# Tuning a nanobody against ThiS, side chain by side chain

The target was the sulfur carrier protein ThiS from Bacillota.

Target sequence: MCMKVNGKERAVPAEGTVLALLKELGHDPQRVAVEKNGTIIPRAQFAEEKLTDADHLEVVCFVGGG

Starting nanobody, numbered sequentially along the chain: EVQLLESGGGEVQPGGSLRLSCAASGFTLSKYWISWYRQAPGKQREWVSTITPRGGTAYAESVKGRFTISRDNAKNTLYLQMSSLRAEDTAVYYCAKHGSPDYDGDGGDGFAYWGQGTLVTVKP

In silico complex, binder last:
């Protein structure tokens, strides 16, 4: 079983955090927003927010600076 | 074609209220992250509020407790209820559809779309 990210199965990163997932996906943490299981995860928490095989994540472009 | 059409702007006294609308066409609004942004004259566009498909909401600190984002899925329309308006809230307000940064992951492009804006003026 794998977690789901934007509707696709993906393995939990070795470090097990939202930040690690974003790095594996090649996303700039300063240019995205993340929702885990219906909860928006603040950027300050990306490095500490843990992931499991049961998690459902949505990652979107965040155009707040543009 | 994806389109976003903002309306409801106007002039209001300090302390007043307005409700902005954003009519979406070409997509189902409730399936995407949708946000309000604003741009005051001579300033950068700033984020105001976001609603997610699951109904999660977030607000910029400057508007918390005064603004409420919502949507009406039957009308495919996003709303921003603004109250306790202040002069610093004067701006053109835009709604935006967020896209995925990994468009190959969901079969679509990961781009944001913007409306044309609606002007809110809070009188001095």

All structures and binding outcomes here were computed, with no measured affinities behind them.

## Step 1: Thr50 to Val

The first change was Thr50 to Val in the binder's CDR2 loop, where threonine only grazed the target's Phe62. Predicted binding was stronger, and this became the working design.

Val50 sat firmly against Phe62. Valine has a methyl group where threonine has a hydroxyl, which probably made it a better neighbor for the nonpolar ring.

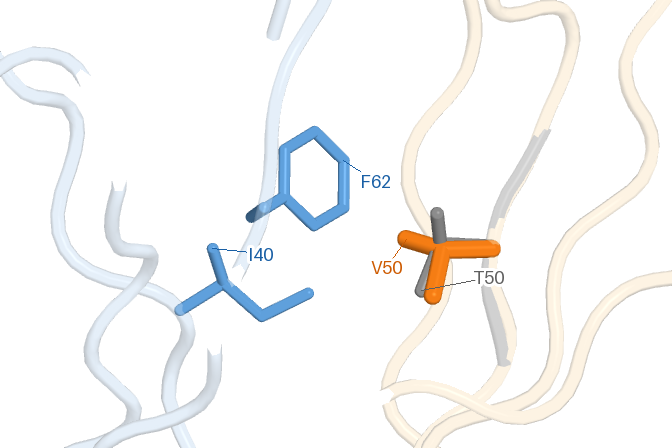
Thr50 to Val, with the old side chain in gray, the new one in orange, and target residues Ile40 and Phe62 in blue. Throughout, dashed lines are the polar contacts of just the one model drawn; the discussion ignores those that don't recur across predictions.

## Step 2: Pro53 to Arg, Asp109 to Tyr

This step paired Pro53 to Arg in CDR2 with Asp109 to Tyr in CDR3, replacing residues that had no lasting contact with ThiS. Predicted binding was about the same, so neither change was kept.

Arg53 formed a salt bridge with target Glu58. Tyr109 lay against target His27, Asp28, Arg31 and Val32 and hydrogen-bonded to the Asp28 backbone. However, binder Asp104 lost its salt bridge to target Lys8, which may have offset the gains.

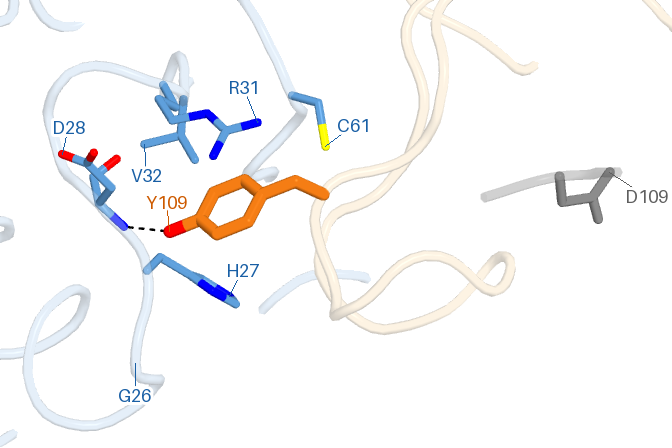
Asp109 to Tyr near target His27, Asp28, Arg31 and Val32, with the old binder laid onto the new pose.

## Step 3: His98 to Trp

In CDR3, His98 was changed to Trp. The histidine rested against target Val60 and Phe62 and hydrogen-bonded to the backbone of Cys61. Predicted binding became far weaker, and His98 stayed.

The variant could not be placed reliably on ThiS. Tryptophan's larger ring system was probably too bulky for the space that histidine occupied.

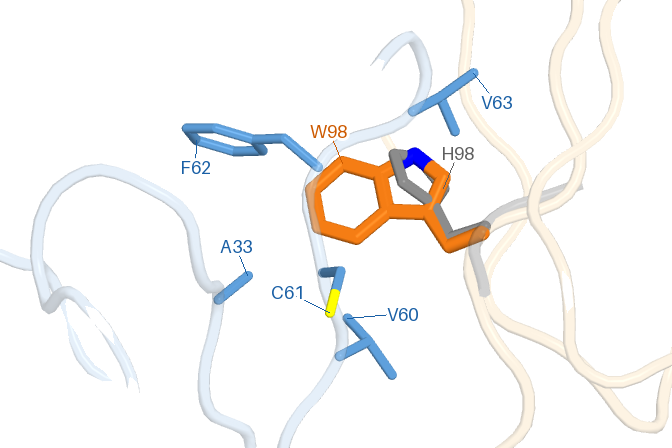
His98 to Trp beside target Val60, Cys61 and Phe62.

## Step 4: Val50 to Thr, Thr52 to Ser, Ser100 to Gly, Asp102 to Tyr

In CDR2, Val50 to Thr altered a contact with target Phe62, and Thr52 to Ser trimmed a residue that touched target Ile40 and hydrogen-bonded to Glu35. In CDR3, Ser100 to Gly removed a side chain that brushed target Asn6, Val59 and Cys61, while Asp102 to Tyr replaced a hydrogen-bond partner of Asn6.

The combination gave weaker predicted binding and was dropped. No dependable model of the complex emerged, and the loss could not be assigned to any single change.

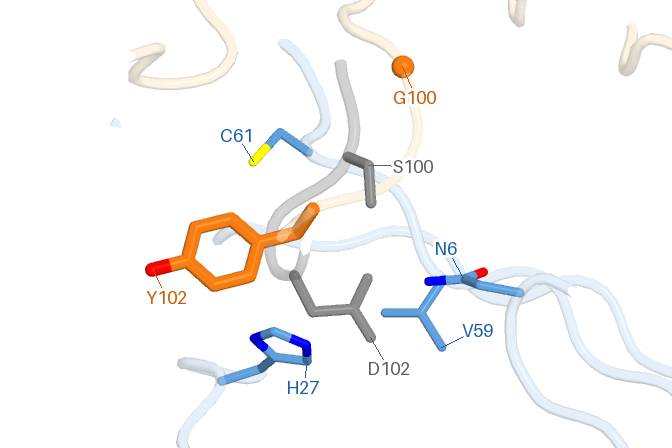
Asp102 to Tyr and Ser100 to Gly, with target Asn6, His27, Val59 and Cys61.

## Step 5: Tyr59 to Lys

The binder's Tyr59, a CDR2 residue with no consistent target contact, was changed to Lys. Predicted binding was weaker, so the tyrosine remained.

Lysine did not engage ThiS either, leaving the result unexplained by the contacts.

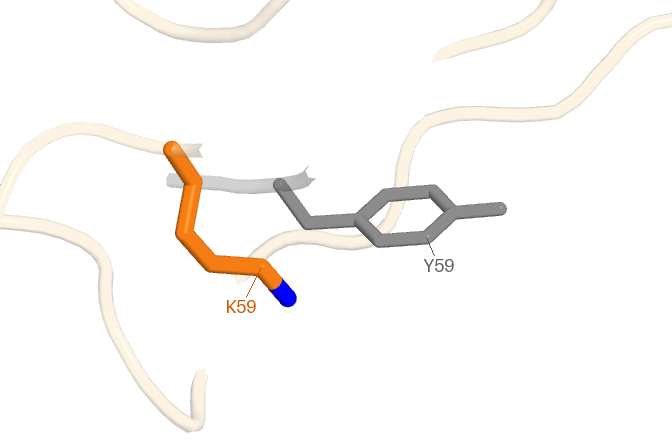
Tyr59 to Lys, with no target residue close enough to be drawn.

## Step 6: Trp33 to Lys, Val50 to Tyr, Gly99 to Ser, Ser100 to Met

Trp33 to Lys replaced a CDR1 ring that covered target Ala33, Val34, Glu35, Ile40, Glu58 and Val60. With it came Val50 to Tyr, beside target Phe62, plus Gly99 to Ser and Ser100 to Met. Gly99 shared a backbone hydrogen bond with target Cys61, while Ser100 made only glancing contacts nearby.

Predicted binding was far weaker, and the set was discarded. The binding geometry was uncertain. Losing the broad tryptophan surface and crowding Phe62 were both plausible causes, but neither was tested alone.

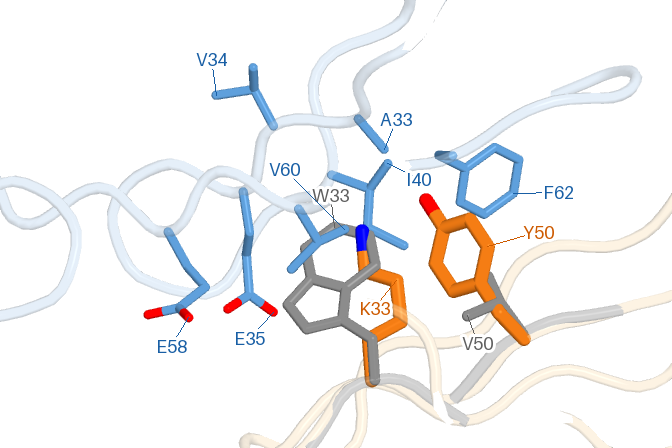
Trp33 to Lys and Val50 to Tyr laid onto the earlier design's pose, near target Glu35, Ile40, Val60 and Phe62.

## Step 7: Thr57 to Ser, Asp102 to Glu

Thr57 to Ser shrank a CDR2 residue that skimmed target Ile40, and Asp102 to Glu lengthened the side chain hydrogen-bonded to target Asn6. The pair weakened predicted binding and was not kept.

Glu102 formed a salt bridge with target Lys8 in place of the Asn6 bond. Meanwhile, binder Asp104 lost its own bridge to Lys8, and binder Pro101 lost contact with target Val32. The new charge pair seemed merely to displace an existing one.

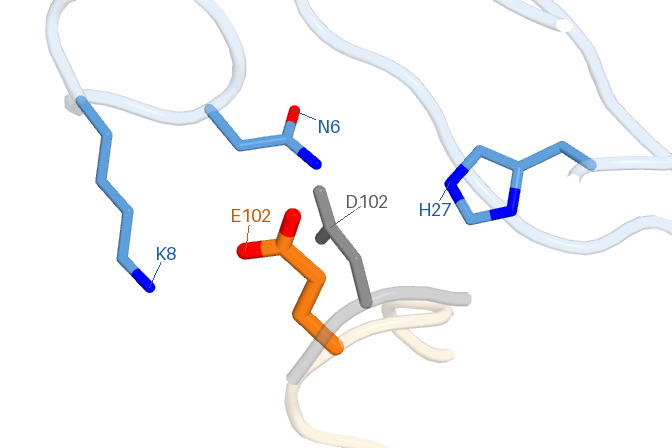
Asp102 to Glu among target Asn6, Lys8 and His27.

## Step 8: Thr52 to Lys, His98 to Phe

Thr52 to Lys and His98 to Phe each replaced a hydrogen-bonding residue, the first paired with target Glu35 and the second with the target's Cys61 backbone. Far weaker predicted binding followed, leaving the working design as it was.

The model settled on no trustworthy arrangement. Phenylalanine cannot make histidine's side-chain hydrogen bond, and lysine may have been too long to fit beside Glu35 despite its complementary charge. Either could have been responsible.

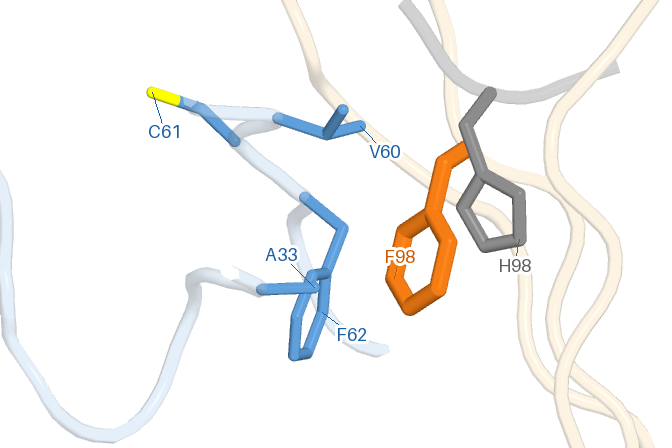
His98 to Phe next to target Ala33, Val60, Cys61 and Phe62.

## Step 9: Thr52 to Ser, Ala58 to Trp

Within CDR2, Thr52 to Ser was combined with Ala58 to Trp. Thr52 met target Glu35 and Ile40, and Ala58 lightly touched Ile40. Predicted binding came out weaker, and both changes were set aside.

The new contacts could not be read with confidence. A large ring replacing a methyl group might have crowded the interface, although its effect was not separated from the serine's.

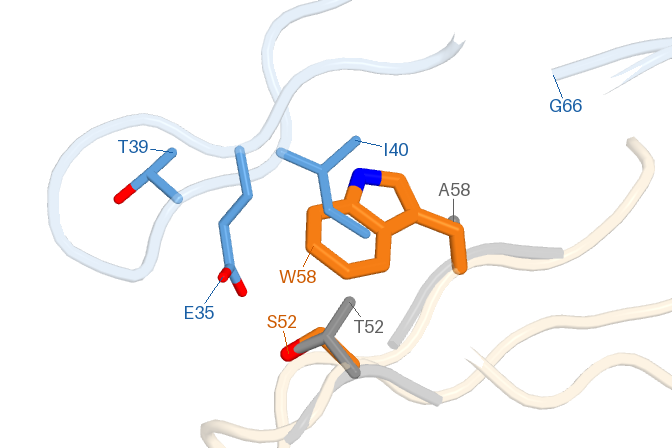
Ala58 to Trp and Thr52 to Ser laid onto the earlier design's pose, near target Glu35, Thr39 and Ile40.

## Step 10: Pro53 to Arg

Pro53 to Arg was now tried alone, at a position where proline had no regular target partner. Predicted binding was essentially unchanged, and proline stayed.

As in step 2, Arg53 paired with target Glu58 while the bridge between binder Asp104 and target Lys8 disappeared. The exchange apparently brought no net benefit.

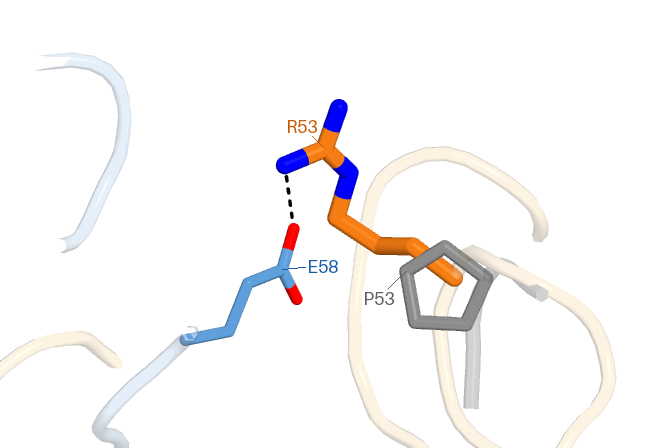
Pro53 to Arg with target Glu58.

## Step 11: Thr52 to Val

Thr52 to Val repeated the chemistry of step 1, this time at the threonine that leaned on target Ile40 and hydrogen-bonded to Glu35. Predicted binding was far weaker, and the change was rejected.

No reliable bound structure was found. Because valine keeps threonine's shape but lacks its hydroxyl, the result pointed to the Glu35 hydrogen bond as important. A swap that suited an aromatic neighbor appeared costly next to a carboxylate.

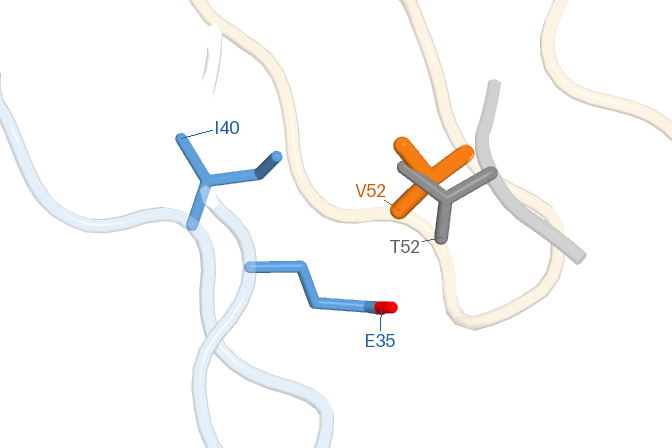
Thr52 to Val beside target Glu35 and Ile40.

## Step 12: Pro101 to Leu

In CDR3, Pro101 was changed to Leu. The proline nestled among target His27, Val32, Val59, Val60 and Cys61. This made predicted binding weaker, so Pro101 was retained.

Leucine kept those neighbors except Val32, but nearby interactions vanished: binder His98 with target Val60, binder Gly99 with the Cys61 backbone, and binder Asp102 with Asn6. Proline's rigid ring had probably helped hold the loop in shape.

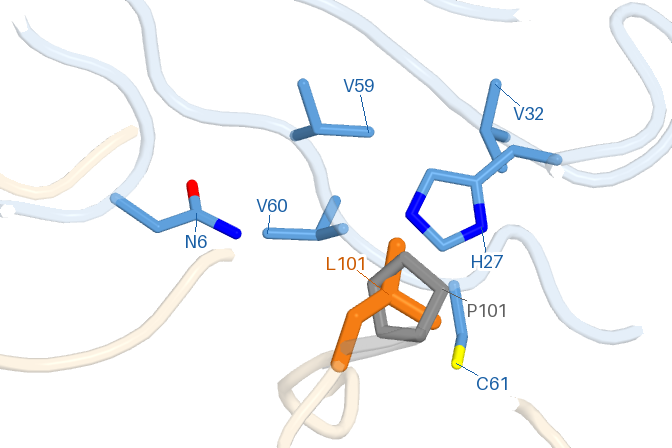
Pro101 to Leu among target His27, Val32, Val59, Val60 and Cys61.

## Step 13: Thr52 to Ser, Gly107 to Trp, Asp109 to Tyr, Phe111 to Pro

Thr52 to Ser, at the contact with target Glu35 and Ile40, was joined by Gly107 to Trp, Asp109 to Tyr and Phe111 to Pro. None of those CDR3 residues had held a steady contact with ThiS. Predicted binding was far stronger, and all four changes entered the working design.

The binder shifted on the target. Trp107 lay against target Val5, Lys8, Arg10 and Leu25, with a backbone hydrogen bond to His27. Tyr109 contacted target Asn6, Glu58 and Val60 and paired backbone to backbone with Val59 and Cys61. Pro111 met target Val63, and Ser52 preserved the Glu35 hydrogen bond.

In the framework, Tyr37 gained contact with target Phe62, and Arg45 made a backbone hydrogen bond with target Gly65. In exchange, binder Trp33 left target Ala33 and Val34, and binder Gly99 released Cys61.

CDR3 seemed to have found a new way to grip the target strand. No single change could take the credit, and Tyr109 had occupied a different site in step 2, suggesting that its role depended on the accompanying changes.

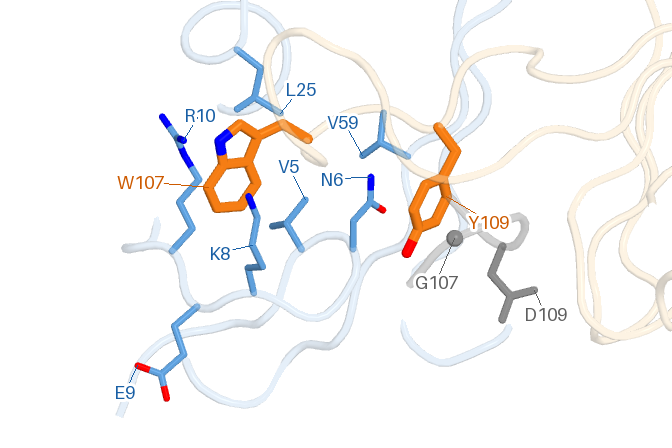
Gly107 to Trp and Asp109 to Tyr near target Val5, Asn6, Lys8, Arg10, Leu25 and Val59, with the old binder laid onto the new pose.

## Step 14: Ala58 to Asp, Gly105 to Asp

Ala58 to Asp in CDR2 and Gly105 to Asp in CDR3 added negative charges at positions with no persistent target contact in the shifted pose. Stronger predicted binding resulted, and both were carried forward.

Binder Asp58 formed a salt bridge with Arg43 on a target helix, while Asp105 only just reached target Lys8. Matching these basic residues with acids likely helped, though the two changes were not tested separately.

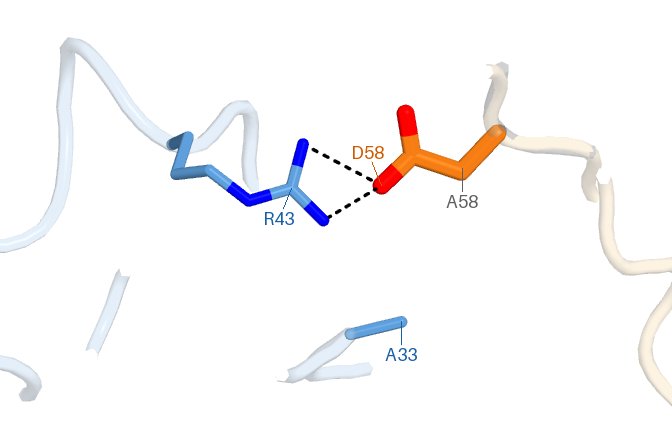
Ala58 to Asp with target Ala33 and Arg43.

## Step 15: Arg54 to Lys, Tyr109 to Thr

Arg54 to Lys changed a CDR2 residue salt-bridged to target Glu35 and Glu58. Tyr109 to Thr removed the ring lying against target Asn6, Glu58 and Val60. Predicted binding was weaker, and the working design stood.

Lys54 still touched Glu35 but made no salt bridge. Thr109 lost the backbone pairing and merely grazed target Val63, while binder Trp107 slipped off target Val5 and Lys8. A new contact between binder Gln44 and target Gly65 evidently did not compensate. Either change could have contributed.

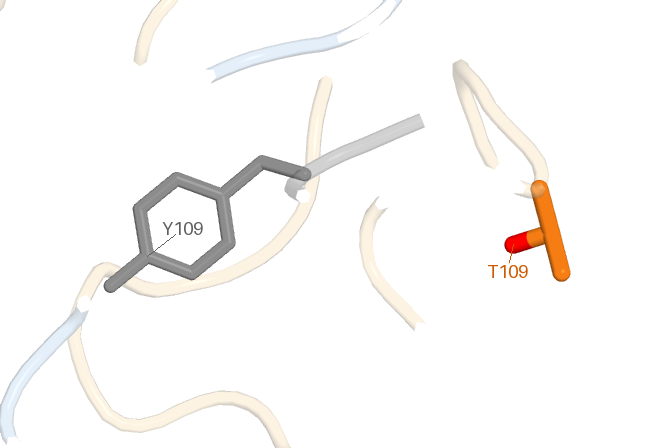
Tyr109 to Thr, with the old binder laid onto the new pose and no target residue near enough to be drawn.

## Step 16: Trp107 to Gln, Tyr109 to Gln

Trp107 to Gln and Tyr109 to Gln replaced the rings covering the target patches around Val5 and Val60, respectively. With both glutamines, predicted binding was weaker, so the aromatics stayed.

Gln107 had no stable partner, and Gln109 only brushed target Cys61. Flexible polar side chains probably could not replace the broad rings. The backbone pairing at position 109 vanished again, hinting that it relied on side-chain packing.

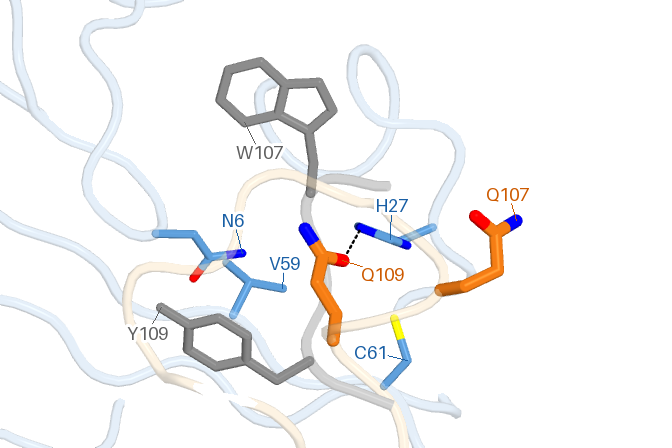
Trp107 to Gln and Tyr109 to Gln near target Asn6, His27, Val59 and Cys61, with the old binder laid onto the new pose.

## Step 17: Val50 to Thr

Val50 to Thr restored the original residue where valine pressed against target Phe62. Predicted binding grew weaker, and valine was kept.

Thr50 still contacted Phe62, and binder Trp107 gained a backbone hydrogen bond to target Asn6, so lost contacts did not explain the outcome. Together with step 1, it suggested that a hydroxyl was less favorable than a methyl beside this ring.

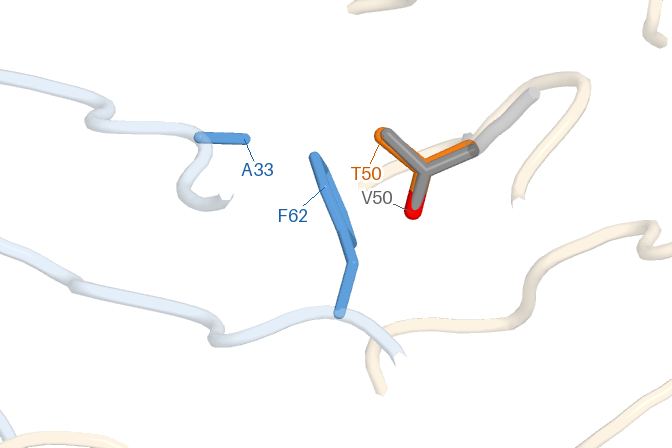
Val50 to Thr beside target Ala33 and Phe62.

## The final design

The best design was the one from step 14, with far stronger predicted binding than the start and a confidently modelled interface. It carried Thr50 to Val, Thr52 to Ser, Ala58 to Asp, Gly105 to Asp, Gly107 to Trp, Asp109 to Tyr and Phe111 to Pro.

Final sequence: EVQLLESGGGEVQPGGSLRLSCAASGFTLSKYWISWYRQAPGKQREWVSVISPRGGTDYAESVKGRFTISRDNAKNTLYLQMSSLRAEDTAVYYCAKHGSPDYDDDWGYGPAYWGQGTLVTVKP

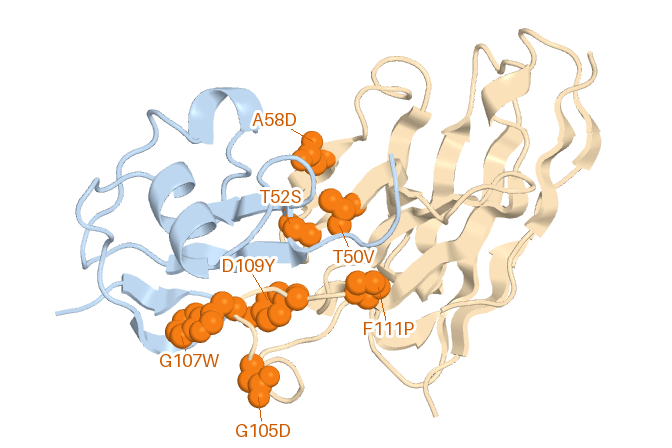
The whole final complex, with ThiS in pale blue, the binder in pale orange and side chains that differ from the start as orange spheres.

## What ThiS wants from a binder

The predictions favored nonpolar and aromatic cover for target Val60, Phe62 and Val63, supplied by binder Trp33, Tyr37, Trp47, Val50, His98, Pro111 and Trp114. They also favored a CDR3 with large aromatics at positions 107 and 109, the first reaching target Val5 and Leu25 and the second pairing its backbone with the target strand at Val59 and Cys61.

Around that core, the preferred binder had a small hydroxyl side chain at position 52 for target Glu35, arginine at 54 for target Glu35 and Glu58, and an acid at 58 facing target Arg43.

The predictions argued against removing the hydroxyl at binder position 52, enlarging His98, returning to threonine at 50, or stripping the aromatics from 107 and 109. Leucine at 101 and lysine at 59 were also disfavored in the earlier pose, and new salt bridges brought no predicted gain when an existing one was lost in the exchange.